# Designing a minibinder against the regulatory protein YeiL

How does a small helical protein cover a surface that is part oily and part charged? The site on YeiL, a regulatory protein from Tissierellia, sets leucines, methionines and a cysteine beside lysines, arginines and glutamates. A binder has to bury the nonpolar groups without stranding the charges.

Target sequence: MKQIFDKEEIRRCLAESDFESCFSFSIKEDVRLYFADKGDNILKEGEKSDGFLYYMVSGRAKLFCSLSNGKTSLLDFLHKDSFIGELELLSVRKTTMGVKALSPCFLLAMPIEKYRSRLLSDACFLQILCMTLAKKEEKRIHAISSTQGFPLANRLAHFVLFAAIDGSYTELNTDASAYLGVSYRHLTQVLGEFTQYGYLKRVQGGYIITNEQALKLLADELNVE

Starting binder, 63 residues in three helices: MSTIEEILEMIKKMNQEQLKELLKKLVKIEKKVLDTGEGFAAYNESGKKEAKNLMAIVEEVKS

Predicted structure:
């Protein structure tokens, strides 16, 4: 990940995002801009906080951690308007979880220590954090409901529609199998079935959605009346 | 209106003291999930219990 110093690019990213509206005070004096290319570590797992609160302007990333059994757990996907480093700000953890870019990402950043007391007493920022955490928890509730009594095909269709960018699905099978809680083999079998049925077409680097409506029908079966 | 939409509207009406109280409760939920390595596909009973109580937590703080 590299810092961008161009004031015009910083102003453009501020204008394209809701980052400034998260605070009742100005952060313009200390705001930074970063670029992370696909595959870059935005946060390296197990390191101490670098003292910055990040906000994603564009791109996609994954949040992950290592388990004691040596496996990796995919905890969340991050997108436009996601915070990174908010749990370190709240002193929830001493060391960071891993954050890796899945696409080119632009990130705004502000220093935590200079602003800590103002942030923690800012009703505007506290409201945004509460809404963010509530949405995360609702997403978990929805995922629980989606997995009860439904095959992988339905859950994978929903995931493909969620994760695709401009009709292109490029998630790594290891990430998708971890997210969906299934074996790598079971996931690849259902992806193969979707390809055979003409819902997806395999291309270099992933799949193209070739029948979005079929995927929507499968995904909509998760909504039990 | 969905349950989450109701919760978000309630949060928008909270004052700073209510928001601090709610944030403490939400952080506790998030910490349990992260400490157990829970993701969307791997849930434990602690996370499920907290998820089922989200509206009740928000209503208690708002009142």
């Amino acid at each position: 990940m590299k810092q961008i110093f161009d004031k015009e690019e910083i102003r453009r990213c501020l204008a394209e995002s809701d980052f400034e509206s998260c605070f009742s005070f100005s952060i313009k004096e200390d705001v930074r801009l970063y670029f992370a290319d696909k595959g870059d570590n935005i946060l390296k797992e197990g390191e101490k906080s670098d003292g910055f609160l990040y906000y994603m302007v564009s791109g996609r990333a994954k949040l992950f951690c290592s388990l004691s059994n040596g496996k990796t757990s995919l905890l969340d996907f991050l997108h436009k308007d996601s915070f990174i480093g908010e749990l370190e700000l709240l002193s929830v953890r001493k060391t960071t979880m891993g954050v890796k870019a899945l696409s080119p990402c632009f990130l705004l950043a502000m220093p935590i220590e200079k602003y800590r007391s103002r942030l923690l007493s800012d009703a505007c920022f506290l409201q945004i954090l509460c809404m963010t955490l509530a949405k995360k928890e609702e997403k978990r509730i929805h995922a629980i409901s989606s997995t009860q009594g439904f095959p992988l095909a339905n859950r994978l269709a929903h995931f493909v529609l969620f994760a695709a960018i401009d009709g292109s699905y490029t998630e790594l099978n290891t990430d998708a199998s971890a997210y969906l809680g299934v074996s790598y083999r079971h996931l690849t079998q259902v992806l193969g079935e979707f390809t055979q049925y003409g819902y997806l077409k395999r291309v270099q680097g992933g799949y193209i959605i070739t029948n979005e409506q079929a995927l929507k029908l499968l995904a909509d079966e998760l909504n039990v009346e | 209106m969905s349950t989450i939409e109701e919760i978000l509207e309630m949060i928008k009406k909270m004052n700073q003291e209510q928001l601090k109280e709610l944030l403490k409760k939400l952080v506790k939920i998030e910490k349990k999930v992260l400490d157990t390595g829970e993701g969307f596909a791997a849930y434990n009973e602690s996370g499920k219990k907290e998820a089922k109580n989200l509206m009740a937590i928000v209503e208690e703080v708002k009142s």

All structures and outcomes here are computed, so each change in binding is a prediction rather than a measurement. Each variant is compared with the template, the best design so far. Residues belong to the binder unless identified as the target's.

## Phe40→Gln/Ala41→Ser/Tyr43→Gln/Leu54→Ala

What follows from a more polar loop and a shorter side chain in helix 3?

Prediction: binding is essentially unchanged, and the template stays. Phe40 lies against target Asp76, Arg140 and Tyr179, and Tyr43 against target Arg140 and Ile144. Gln40 and Ser41 find no lasting partner, Gln43 only grazes the surface, and Ala54 still meets target Glu137. The binder shifts, and new contacts elsewhere may offset the losses.

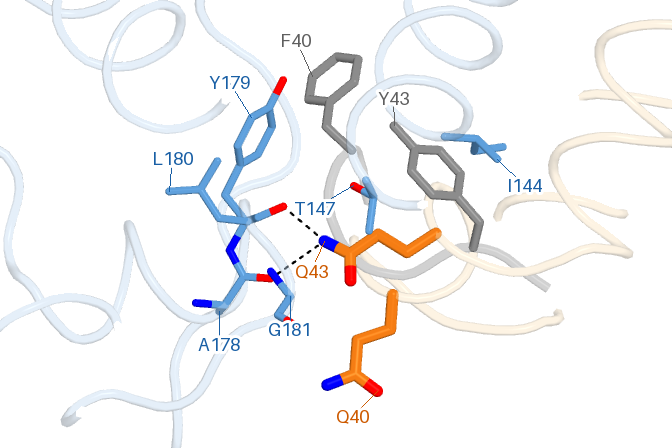
Phe40→Gln/Tyr43→Gln near target Ile144, Thr147 and Tyr179, with the old binder laid onto the new pose, old side chains gray, new ones orange and target residues blue. Only one of the repeated predictions is pictured each time, with dashes for its possible hydrogen bonds; the discussion ignores those that don't recur across predictions.

## Ile4→Ser/Ile7→Lys/Ile11→Leu/Leu34→Lys

How does the binder fare with four aliphatic residues replaced in helices 1 and 2?

Prediction: binding is greatly reduced, so the template stands. Ser4 gives up the isoleucine's contacts with target Ala134 and Glu138, and Leu11 loses target Gln127. Lys34 leaves target Met97 and brings positive charge near target Lys136. Lost nonpolar contact and repulsion probably outweigh the new salt bridge from Lys7 to target Glu138.

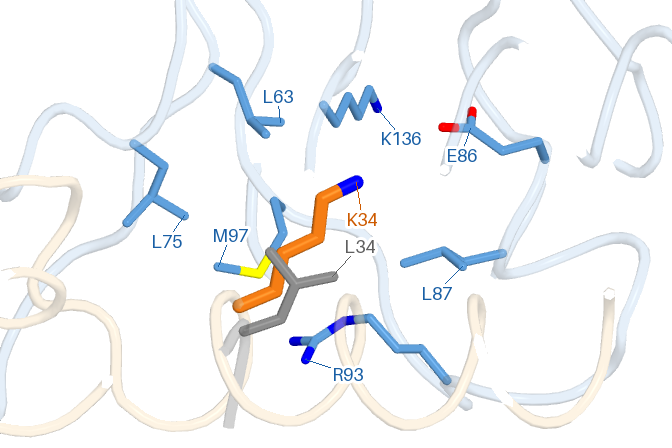
Leu34→Lys among target Leu63, Leu87, Met97 and Lys136.

## Leu23→Ala/Lys24→Phe/Val27→Gly/Gly47→Pro

What happens when bulk is redistributed along helix 2 and proline enters helix 3?

Prediction: the modelled interface improves, and this variant becomes the template. Ala23 and Gly27 only skim the target patch around Leu90 and Val92 that their predecessors pressed against, while Phe24 brushes target Leu90. Pro47 reaches target Ile144, Ser145 and Gln148, which the glycine did not. Its rigid ring may anchor the start of helix 3, but no single mutation can take the credit.

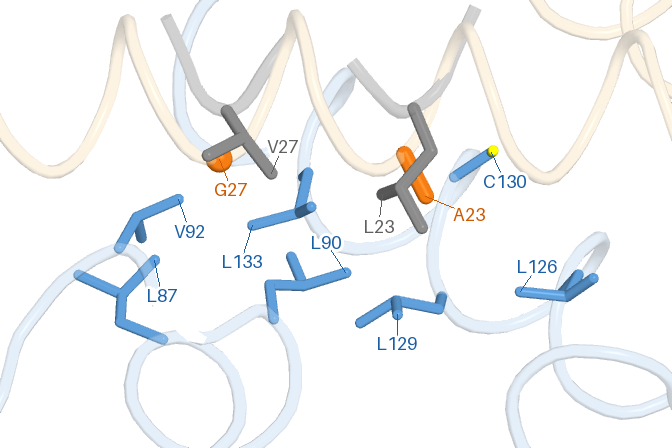
Leu23→Ala/Val27→Gly facing target Leu90, Val92, Leu129 and Leu133.

## Ser2→Glu/Gln16→Asn/Ala23→Phe/Glu50→Ile

What does an aromatic ring in mid-helix 2 do alongside three other mutations?

Prediction: this is a poorer predicted binder and is set aside. Phe23 reaches much further than alanine, meeting target leucines including Leu89, Leu90 and Leu120, but Leu26 loses target Ala134. The ring may wedge the helix out of place. Glu2 stays off the target, Asn16 hydrogen-bonds to the backbone of target Ser121, and Ile50 retains target Ile141.

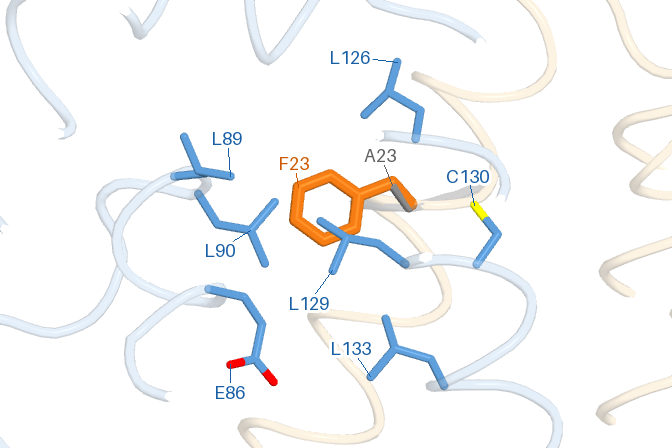
Ala23→Phe among target Leu89, Leu90, Leu126 and Leu133.

## Leu19→Ile/Lys20→Arg/Asp35→Ser/Gly37→Gln

How does the interface respond to mutations at both ends of helix 2?

Prediction: the modelled interface deteriorates sharply, and the template is kept. Ile19 loses target Ala123, Ser35 cannot form the aspartate's salt bridge with target Arg93, and Gln37 trades a backbone hydrogen bond to target Ser73 for contact with target Leu67. Arg20 bonds to the backbone of target Leu120, apparently too little compensation.

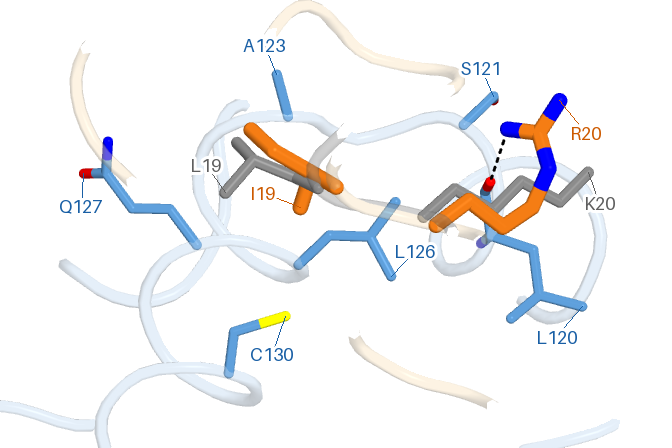
Leu19→Ile/Lys20→Arg beside target Leu120, Ala123, Leu126 and Gln127.

## Phe40→Leu

What if the loop's phenylalanine alone becomes aliphatic?

Prediction: binding holds level, as does the template. The ring spans target Asp76, Lys139, Arg140, Ala143 and Tyr179, whereas leucine keeps only Ala143. That broad footprint seems to contribute little.

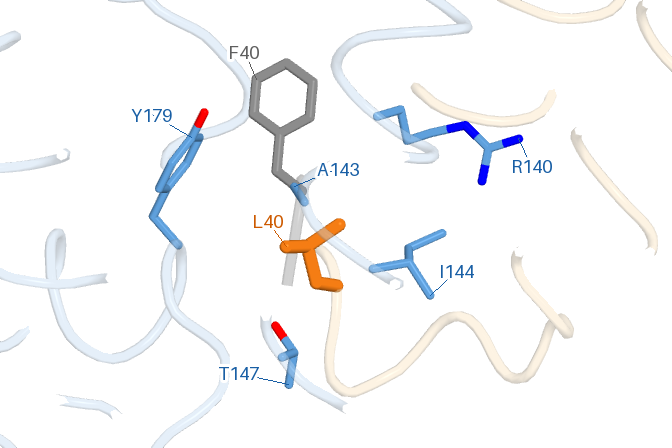
Phe40→Leu near target Arg140, Ala143 and Tyr179, with the old binder laid onto the new pose.

## Ile4→Tyr/Lys12→Asp/Lys31→Phe/Leu54→Met

What comes of adding two rings and removing two positive charges?

Prediction: binding is reduced, and none of these mutations is kept. Tyr4 adds target Lys135 as Leu8 loses it, and Asp12 lacks the lysine's contact with target Met131. Phe31 removes a repulsion with target Arg93, and Met54 adds target Ala134. The losses along helix 1 may be responsible, though the contacts are inconclusive.

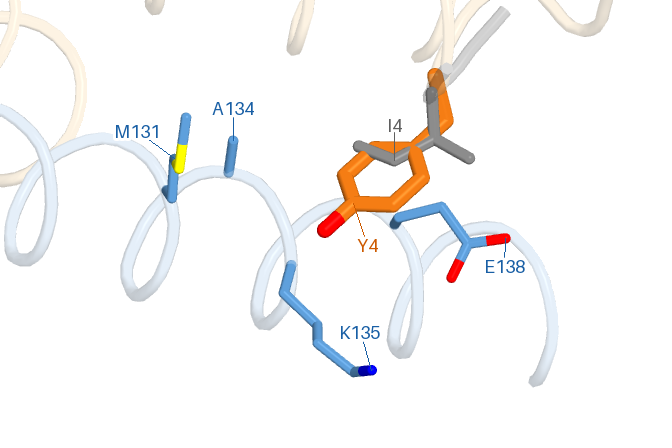
Ile4→Tyr beside target Ala134, Lys135 and Glu138.

## Gln16→Met/Ala23→Leu/Leu34→Asp/Tyr43→Ser

How do two more hydrophobic residues combine with two more polar ones?

Prediction: there is no clear difference, so the template remains. Asp34 loses target Met97 but forms a salt bridge with target Arg93, suggesting that negative charge suits this spot better than the earlier lysine. Met16 adds target Ala123, and Ser43 keeps target Ile144. Leu23 regains target Leu90, Leu129 and Cys130, so alanine does not appear essential there.

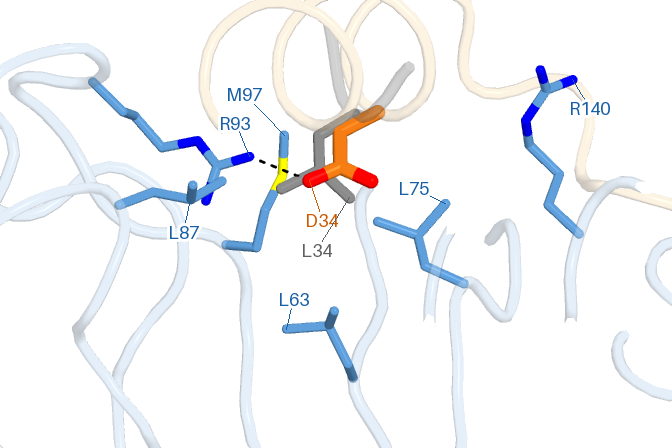
Leu34→Asp near target Leu75, Arg93 and Met97.

## Tyr43→Thr

What does a small, branched alcohol do in place of the loop's tyrosine?

Prediction: binding is improved, and Thr43 joins the template. Tyrosine rests on target Ile144, while threonine merely brushes target Gln148, and Glu30 moves near the similarly charged target Glu86. These contacts do not explain the gain. Threonine may favor a useful loop shape, but glutamine and serine, tried with other mutations, bring no net benefit.

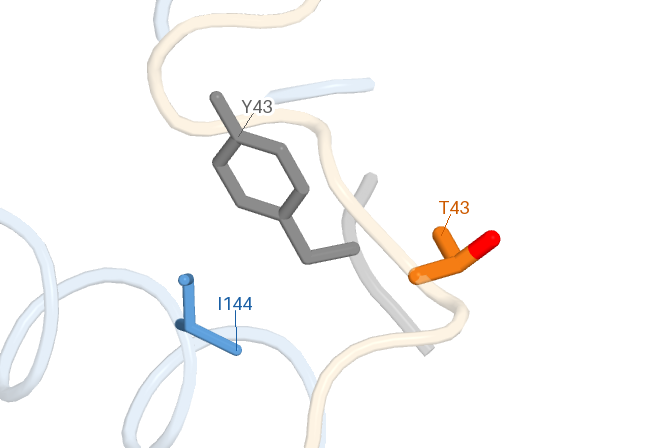
Tyr43→Thr beside target Ile144.

## Phe40→Leu with Thr43 in place

How does this mutation fare in the altered loop?

Prediction: again binding is unchanged, and Phe40 stays. Leucine keeps target Ala143 and Tyr179 but releases Lys139 and Arg140. Lying against those long, charged side chains appears optional.

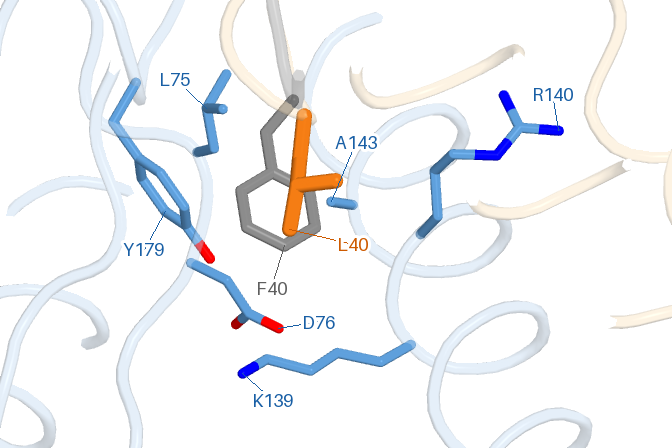
Phe40→Leu near target Lys139, Arg140, Ala143 and Tyr179.

## Glu45→Ala

What is this acidic loop side chain worth?

Prediction: the variant matches the template without replacing it. Alanine loses a salt bridge with target Arg140 and contact with target Ile144, but keeps the backbone hydrogen bond to target Gln148. Thr43 now meets that isoleucine, perhaps compensating, and salt bridges near water often give little net gain.

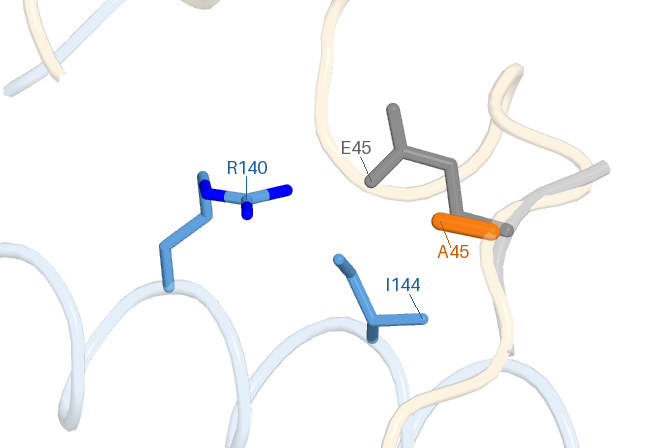
Glu45→Ala beside target Arg140 and Ile144.

## Lys12→Arg/Leu19→Val/Phe40→Met/Leu54→Val

What is the combined effect of four chemically conservative mutations?

Prediction: the modelled interface deteriorates, so the template is retained. Arg12 preserves the lysine's contacts, Met40 loses target Ala143 and Tyr179, and Val54 adds target Ala134. Val19 loses target Ala123 and Cys130. Both β-branched replacements for Leu19 miss that alanine, suggesting that leucine's reach matters, though neither is tested alone.

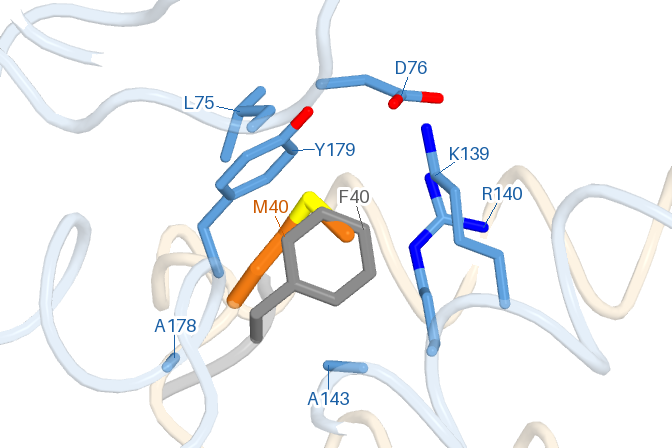
Phe40→Met near target Lys139, Arg140, Ala143 and Tyr179.

## Phe40→Ile

How does a β-branched side chain behave at this loop position?

Prediction: binding stays about the same, and the template keeps phenylalanine. Like leucine, isoleucine holds target Ala143 and Tyr179 while leaving Lys139 and Arg140, and Ala41 now meets target Thr147. The position seems tolerant of different shapes.

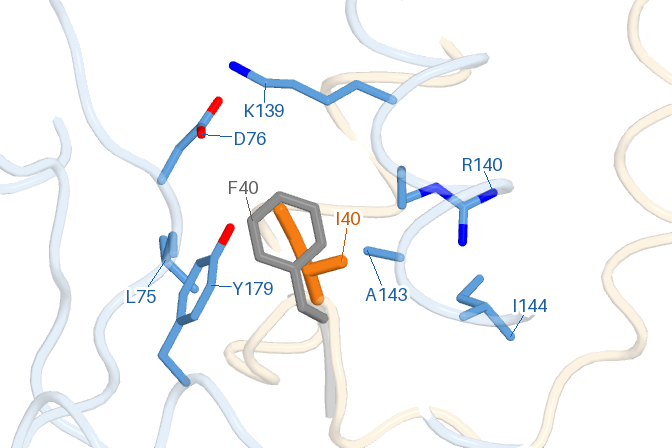
Phe40→Ile near target Arg140, Ala143 and Tyr179.

## Ile4→Phe

What does a ring at the start of helix 1 do on its own?

Prediction: this is neither a better nor a poorer predicted binder, and Ile4 stays. Phenylalanine keeps target Ala134 and Glu138 and adds Lys135, while Ile29 loses target Glu137 and Glu30 its salt bridge with target Lys136. There seems to be room for a ring, but no net reward.

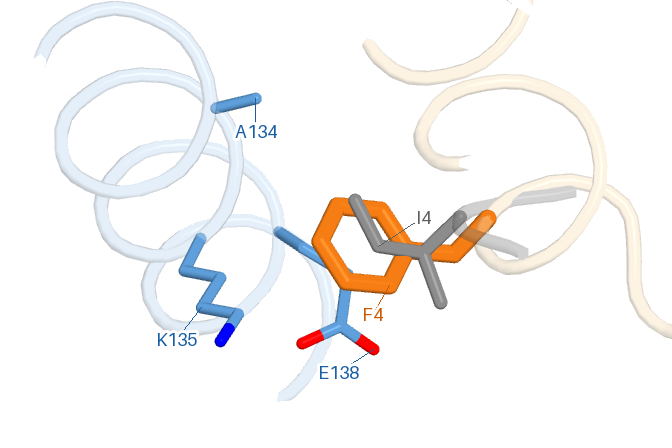
Ile4→Phe against target Ala134, Lys135 and Glu138.

## Ile11→Glu

What happens when an acid replaces this helix 1 isoleucine?

Prediction: binding is reduced, and the template is left as it is. Ile11 nestles against target Gln127, Cys130 and Met131. Glutamate keeps the cysteine and hydrogen-bonds to the methionine's backbone, but neighboring Lys12 loses target Gln127 and Met131. Burying a charge is probably costly. The variant containing Leu11 loses the same Lys12 contacts, so shape may matter too.

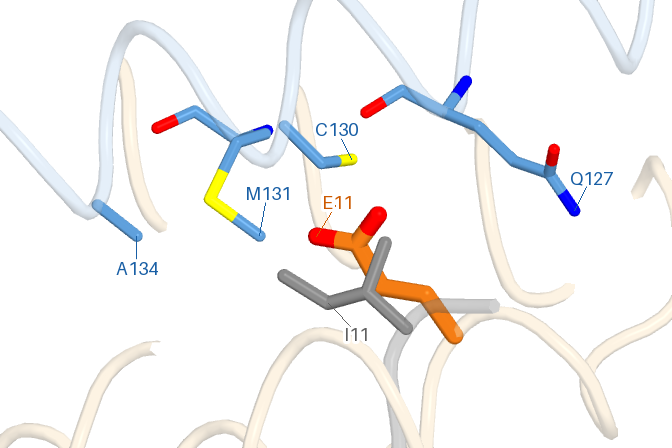
Ile11→Glu among target Gln127, Cys130 and Met131.

## Phe24→Gln/Gly37→Ser/Glu38→Arg/Pro47→Glu

How do polar side chains fare across helix 2, the loop and helix 3?

Prediction: the result is a poorer predicted binder, and it is not adopted. Gln24 swaps nonpolar contact with target Leu90 for a hydrogen bond to that residue's backbone. Ser37 loses the bond to target Ser73, and Arg38 finds no partner. Glu47 only grazes target Ile144, losing the proline's contacts with Ser145 and Gln148. Any of these losses could contribute.

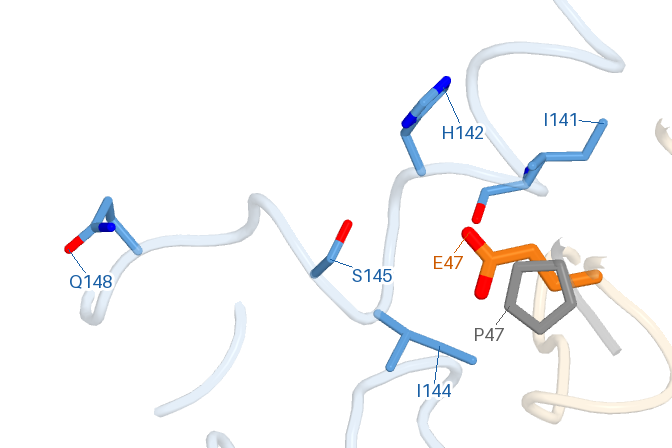
Pro47→Glu near target Ile144, Ser145 and Gln148.

## What this target wants from a binder

The best design carries Leu23→Ala/Lys24→Phe/Val27→Gly/Tyr43→Thr/Gly47→Pro. It is a better predicted binder than the start, and its interface is modelled with confidence.

Final sequence: MSTIEEILEMIKKMNQEQLKELAFKLGKIEKKVLDTGEGFAATNESPKKEAKNLMAIVEEVKS

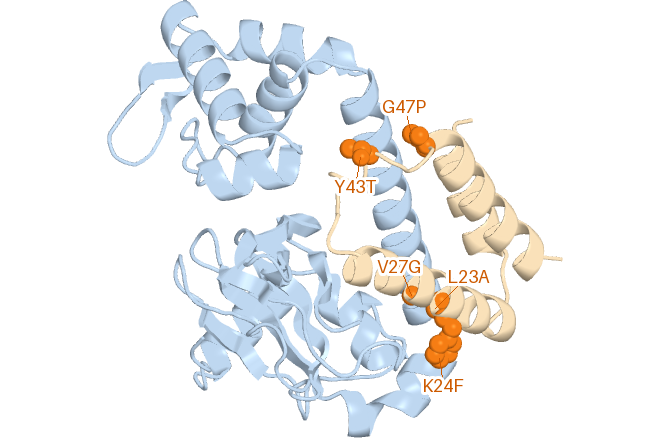
The final complex, with the target pale blue, the binder pale orange and side chains that differ from the start as orange spheres.

The predictions favor a hydrophobic face along the target helix running from Ala123 to Glu138, supplied by Ile4, Leu8, Ile11, Leu19, Leu22 and Leu26. Position 11 has the most direct evidence for needing a nonpolar side chain, while position 4 also accepts phenylalanine. Phe24 on target Leu90 and Pro47 on target Ile144 extend the nonpolar contact, although their benefit is seen only together with Ala23 and Gly27.

Around this face, the predictions favor Thr43, the only gain isolated to one mutation. They also support keeping Asp35 opposite target Arg93 and Gly37 beside target Ser73, on evidence from combined mutations. Position 40 accepts phenylalanine, leucine or isoleucine, and the Glu45 salt bridge is dispensable.

The clearest thing to avoid is glutamate at position 11. Serine at 4, β-branching at 19, phenylalanine at 23, lysine at 34 and glutamate at 47 are also suspect, each appearing only in combinations with reduced predicted binding.